The target is a DUF3224 domain-containing protein from Actinophytocola sp.

Target sequence: MSTKLVASGTFEIGEWDEEVFDDGAGARLGRTRLTKTFAGDLEATSVVHMLAVSVPVDGDLQGVAYVAVERVTGTLGGRTGGFVLTHVAGEAHGMKVAVVPGSGTGDLRGITGECTLVRHANGSHTYAFDYAY

Starting nanobody, numbered sequentially: EVQLVESGGGTVQPGGSLRLSCEVSGTFLRIDTMGWDRQAPGKQRELVATIDRDGDTNYADSVKGRFAISRDKDKNTVYLEMNNLKPEDTAVYYCDVERGFFNWPYYGRSWGQGTQVTVSS

In silico complex, binder last:
Amino acid sequence: MSTKLVASGTFEIGEWDEEVFDDGAGARLGRTRLTKTFAGDLEATSVVHMLAVSVPVDGDLQGVAYVAVERVTGTLGGRTGGFVLTHVAGEAHGMKVAVVPGSGTGDLRGITGECTLVRHANGSHTYAFDYAY
Amino acid sequence: EVQLVESGGGTVQPGGSLRLSCEVSGTFLRIDTMGWDRQAPGKQRELVATIDRDGDTNYADSVKGRFAISRDKDKNTVYLEMNNLKPEDTAVYYCDVERGFFNWPYYGRSWGQGTQVTVSS
Repeated sequence: MSTKLVASGTFEIGEWDEEVFDDGAGARLGRTRLTKTFAGDLEATSVVHMLAVSVPVDGDLQGVAYVAVERVTGTLGGRTGGFVLTHVAGEAHGMKVAVVPGSGTGDLRGITGECTLVRHANGSHTYAFDYAY
Repeated sequence: EVQLVESGGGTVQPGGSLRLSCEVSGTFLRIDTMGWDRQAPGKQRELVATIDRDGDTNYADSVKGRFAISRDKDKNTVYLEMNNLKPEDTAVYYCDVERGFFNWPYYGRSWGQGTQVTVSS
């Protein structure tokens, strides 16, 4: 019925601005704004706004959860426009990155989908995007 | 905002020694790898030394055996002991840090403003 589409490629992180905003007992809360440039089937840029939590683990501070919104602008499979991703990540359930339904613009109107993001041991980043209209 | 404050640079004669230090503050993310880069006039920036969370070190061939990197995890501080300095070690030395999330593909890398090391007679 609906056509399932797949896109893959790489991304690079550009600007990275972080700030601690709550350094309370037991946990440290921060926010990060970062930019991404996508190559491959998605040719786009994005801005990520993230809120994150770090906790002490064995005397070391470890990031254990984050939420984010990410506005993507560019071309996906020949269609030009934009969309918004949400990120929810926690140790108990892993990372979920999904399109906000209704956020598509231009030729990307009606887009839905989910995205997998991976940082490899050599420091490179890849994505796999499963999407539909 | 993440801040990296280098100190310990200066001018020394060939064969001399210097100790650089760099204190990192303002991050909420786990610091993974700390290190030093350098850039001499007219040259590309090059990696000098790194130290990871486990204390494993790596050195450029040109400094191996003369430089020693160490870190104090409690103070988020990295050090570079530079011995038997040579004129070719003259450069601006930059502290660098990589930090991020343990299980997610988000790591940020930052550099300090640098500290000058000059080796001259």

The structures and binding effects below may be plausible, but all are computed, not measured.

## Valine at 26

Problem: What does G26->V do in the binder's CDR1?

Solution: It is predicted to be harmless, with no real gain. Glycine grazes target E18 and V20, while valine only grazes target R28, and binder T27 loses its hydrogen bond to target E18. The parent sequence stays.

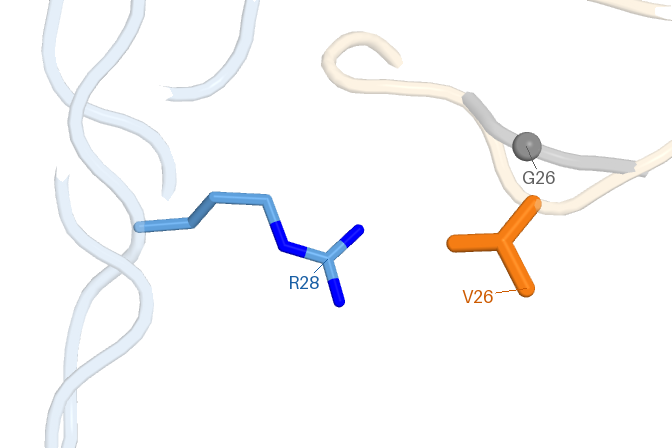
G26->V near target R28, with the old side chain gray, the new one orange and target residues blue. Dashes in these pictures mark polar contacts in a single prediction; a bond that most other predictions lack is treated as absent in the text.

## Arginine at 105, histidine at 106

Problem: How does CDR3 take P105->R with Y106->H?

Solution: Predicted affinity decreases sharply, and the model cannot place the binder reliably. In the parent, P105 rests on target M95, L117, V118 and R119. Y106 lies against target I13, W16, L34, M50, Y66 and H87 and hydrogen-bonds to K36. More polar residues probably suit this largely greasy surface poorly. Neither is kept.

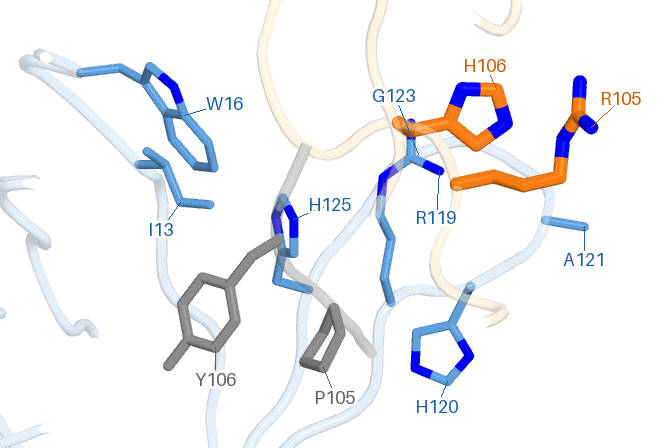
P105->R and Y106->H on the parent's pose, near target I13, W16, R119 and H125.

## Aspartate at 107

Problem: What follows from Y107->D in CDR3?

Solution: This is a predicted gain. Tyrosine simply leans on target R119, whereas aspartate forms a salt bridge with it and a hydrogen bond with target H125. Complementary charge is the likely reason. This design becomes the parent sequence.

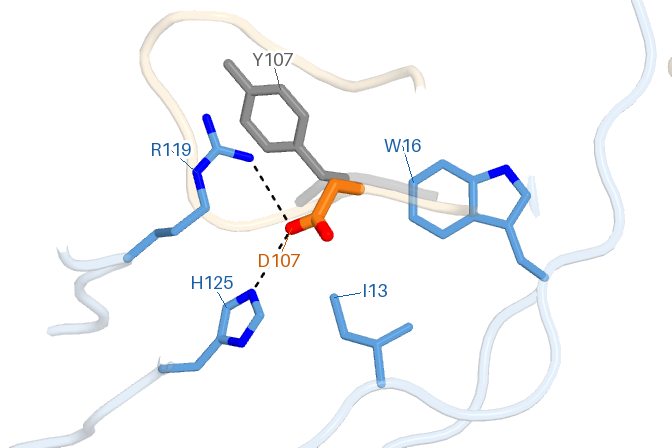
Y107->D beside target R119 and H125.

## Positions 99, 103 and 104

Problem: What happens with R99->L, N103->G and W104->F together in CDR3?

Solution: The design is far less likely to bind, by the model, and its pose is uncertain. In the parent, R99 forms a salt bridge with target E18, N103 brushes target Q62, and W104 covers target Y66, A89, G90 and M95. Leucine cannot make that bridge, but the blame cannot be divided. All are dropped.

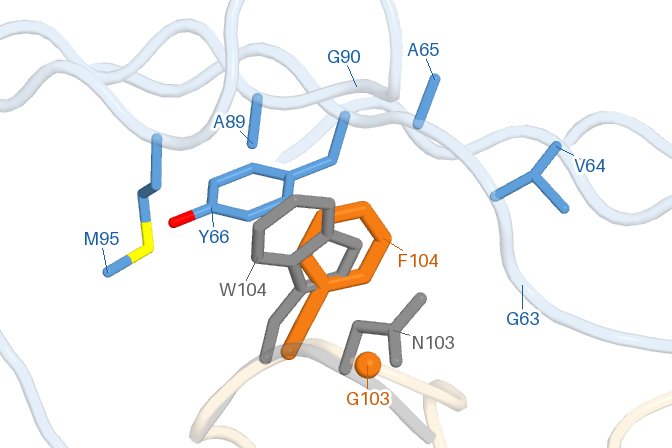
N103->G and W104->F near target Y66, A89, G90 and M95.

## Methionine at 26

Problem: How does G26->M fare in CDR1?

Solution: Predicted affinity hardly moves. Methionine settles against target V20 and R28, improving on glycine's faint contacts, but binder T27 and F28 lose their hydrogen bond and packing, respectively, with target E18. These effects may cancel. The parent sequence is unchanged.

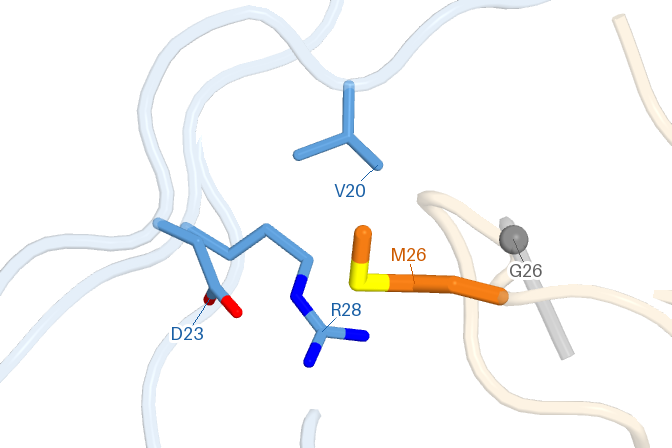
G26->M near target V20, D23 and R28.

## Threonine at 108

Problem: What is the effect of G108->T in CDR3?

Solution: The mutation is predicted to be very helpful. Glycine scarcely reaches target W16, while threonine packs against it. Binder K73 also gains a salt bridge with target D60. Threonine plausibly fills a gap beside the ring and stiffens the loop. It joins the parent sequence.

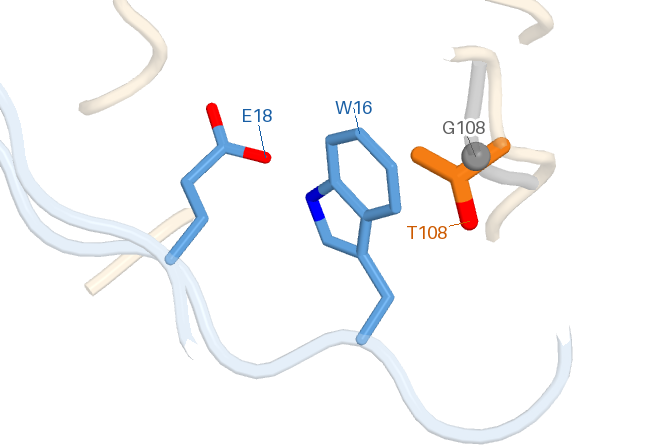
G108->T beside target W16 and E18.

## Lysine at 28

Problem: What does F28->K do in CDR1?

Solution: It brings a large predicted loss, with no dependable pose. The parent's F28 nestles among target E18, V20, R28, G30, R31 and A52, and its backbone hydrogen-bonds to E18 and S54. Lysine likely fails to replace the flat ring, and brings positive charge toward target arginines. F28 stays.

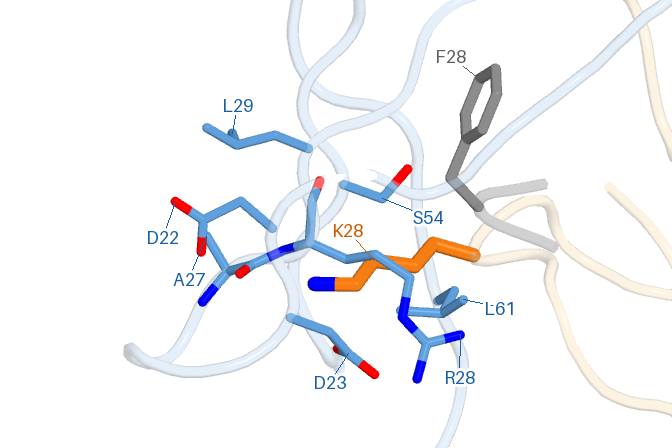
F28->K on the parent's pose, near target R28, L29 and S54.

## Positions 26, 99 and 105

Problem: What comes of G26->I in CDR1 with R99->L and P105->R in CDR3?

Solution: The combination is predicted to be very harmful. Isoleucine gains packing on target V20 and R28, but L99 gives up the salt bridge to target E18 and finds no lasting partner. R105 abandons proline's contacts with target F11, M95, L117 and V118, and sits against the like-charged R119. The CDR3 mutations look the likelier culprits, though neither is isolated. Nothing carries forward.

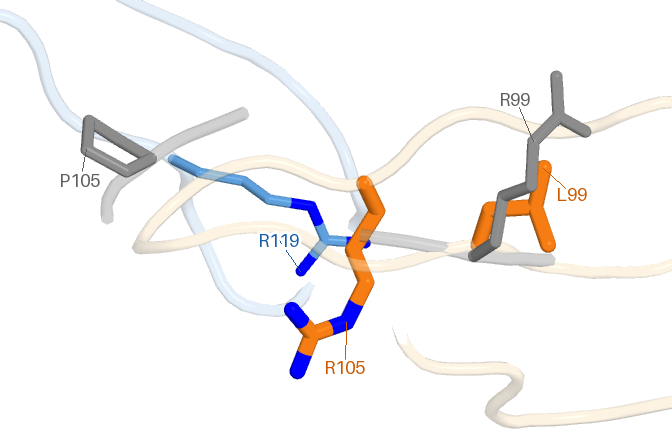
R99->L and P105->R with target R119, the parent overlaid on the new pose.

## Positions 103, 105 and 106

Problem: How do N103->P, P105->D and Y106->D fare together in CDR3?

Solution: Predicted affinity decreases steeply. Position 103 makes only glancing contact before and after. D105 loses proline's hydrophobic contacts, and D106 gains a salt bridge with target R119 but loses tyrosine's hold on target W16, L34, K36 and M50. Charge pairing apparently cannot repay so much lost packing. The parent sequence stands.

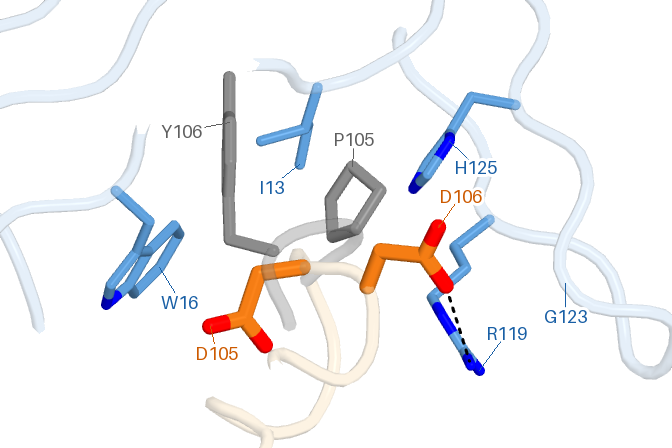
P105->D and Y106->D near target I13, W16 and R119, the parent overlaid on the new pose.

## Arginine at 28

Problem: How does CDR1 take F28->R?

Solution: By the model, the binder is much less likely to bind, and no trustworthy pose emerges. As with lysine, a flexible positive side chain replaces the ring seated among target V20, R28, G30, R31 and A52. This suggests that size alone is not enough here. The parent keeps F28.

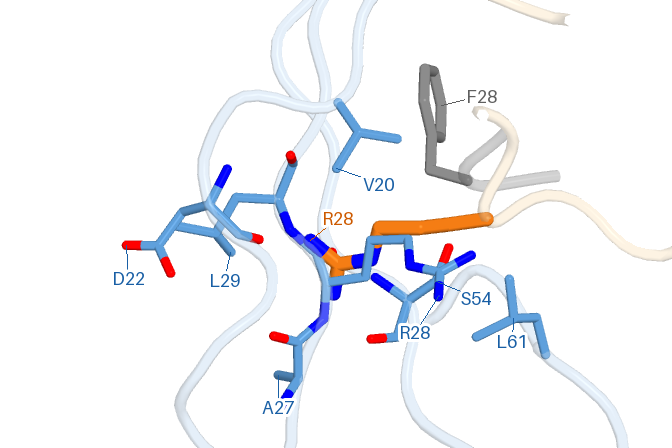
F28->R on the parent's pose, near target V20, R28 and S54.

## Aspartate at 27

Problem: What follows from T27->D in CDR1?

Solution: It is predicted to be harmful. Threonine hydrogen-bonds to target E18 and, through its backbone, to target R28. Aspartate instead touches target E19 and V20 and bonds to the V20 backbone, while binder V2 and F28 lose contact with target E18. Repulsion from these glutamates may displace the loop. T27 is retained.

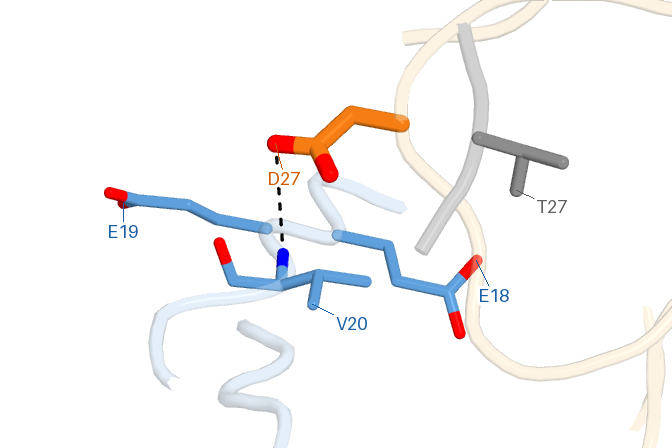
T27->D near target E18, E19 and V20, the parent overlaid on the new pose.

## Glycine at 102, phenylalanine at 106

Problem: What happens with F102->G and Y106->F in CDR3?

Solution: Predicted affinity increases. Both positions lose backbone hydrogen bonds to target R119, and G102 merely skims the surface. F106 forgoes tyrosine's bond to target K36 but still packs on W16, L34 and M50, now with Y66 too. Binder F101 gains target V53 and A65. The ring at 106 seems to matter more than its hydroxyl, though neither mutation can be credited alone. Both enter the parent sequence.

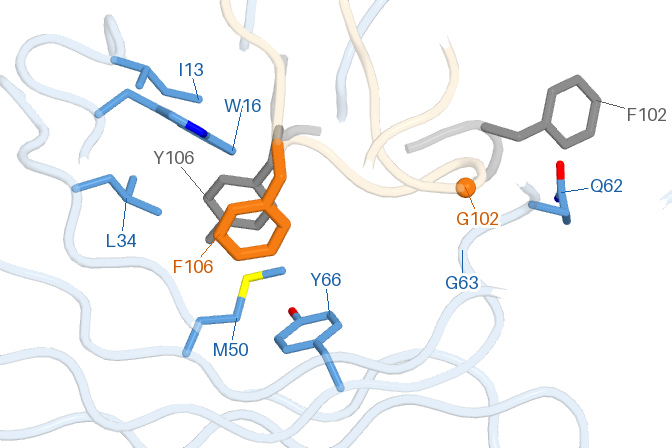
F102->G and Y106->F near target W16, L34, M50 and Y66.

## Positions 26, 100 and 104

Problem: What do G26->L in CDR1 and G100->S and W104->F in CDR3 do together?

Solution: They give a predicted gain. Leucine packs on target V20 and R28, and serine, like glycine, only brushes target R119. F104 keeps tryptophan's contacts with target V64, Y66, A89 and M95, shedding A65 and G90. Binder E1 and F28 gain backbone hydrogen bonds to target E18. The source of the gain is unresolved, but W104->F is tolerated here, unlike in its earlier combination. This is the new parent sequence.

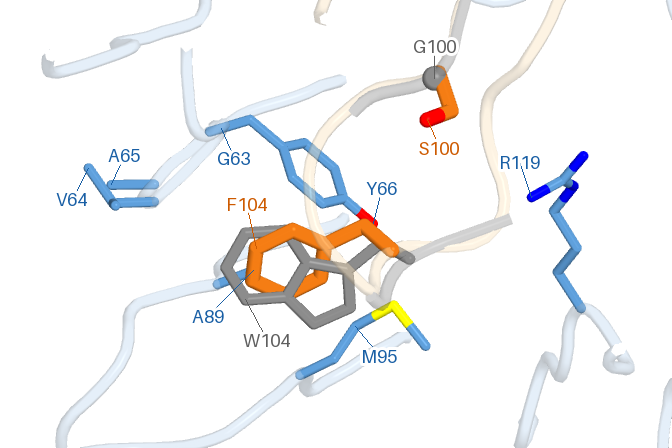
G100->S and W104->F near target V64, Y66, M95 and R119.

## Leucine at 101

Problem: What is the effect of F101->L in CDR3?

Solution: It is predicted to be harmless, though no better. Leucine retains contact with target M50, A52, G63 and Y66, releasing V53 and A65, while binder F104 picks up target G63 and A65. Hydrophobic bulk seems sufficient here. The parent sequence remains.

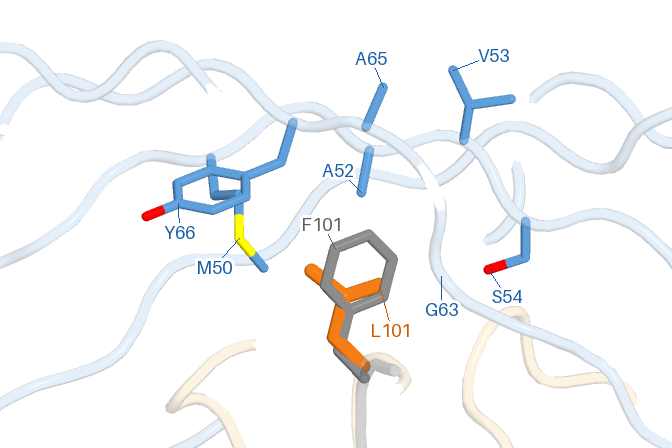
F101->L near target M50, A52, G63 and Y66.

## Phenylalanine at 29, asparagine at 107

Problem: How does L29->F in CDR1 fare with D107->N in CDR3?

Solution: The pair is a large predicted loss. F29 keeps leucine's contact with target W16 and adds E18, but binder F106 loses W16. N107 preserves the hydrogen bond to target H125 without the salt bridge to R119. Lost charge pairing, crowding at target W16, or both could be responsible. Neither mutation is adopted.

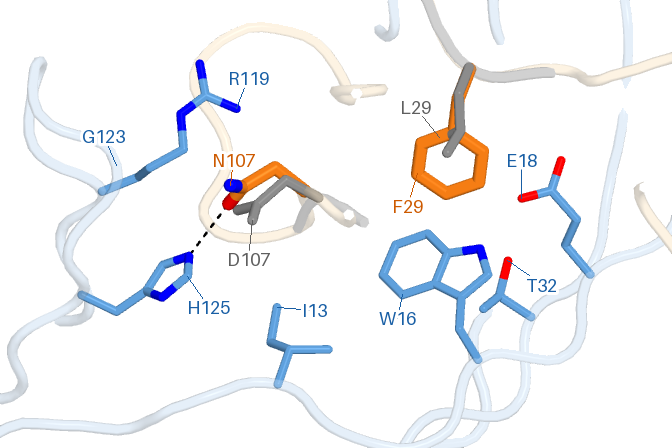
L29->F and D107->N near target W16, E18, R119 and H125.

## What the predictions favor

The best design carries G26->L, G100->S, F102->G, W104->F, Y106->F, Y107->D and G108->T. Its predicted affinity is far higher than at the start, and its modelled interface is confident.

Final sequence: EVQLVESGGGTVQPGGSLRLSCEVSLTFLRIDTMGWDRQAPGKQRELVATIDRDGDTNYADSVKGRFAISRDKDKNTVYLEMNNLKPEDTAVYYCDVERSFGNFPFDTRSWGQGTQVTVSS

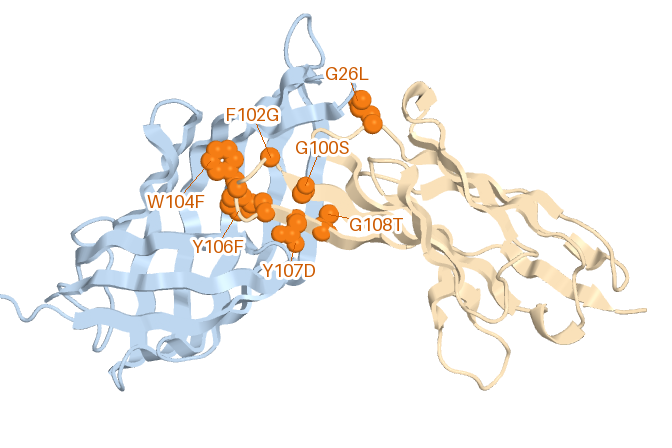
The final complex, target pale blue and binder pale orange, with mutated side chains as orange spheres.

The predictions favor a hydrophobic CDR3: phenylalanine or leucine at 101 against target M50 and Y66, an aromatic at 104 over target A89 and M95, proline at 105 on target L117, and an aromatic at 106 against target W16 and L34. Beside these, binder D107 pairs with target R119, T108 packs on target W16, and R99 pairs with target E18.

In CDR1, they favor keeping F28 seated near target V20 and A52, with T27 hydrogen-bonded to target E18. Binder position 26 tolerates hydrophobic side chains, with no predicted gain from those tried alone.

They disfavor positive charge at binder position 28 and aspartate at 27. Charged or more polar residues at 105 and 106, and removal of the salt bridges at 99 and 107, also look best avoided, although that evidence comes only from combined mutations.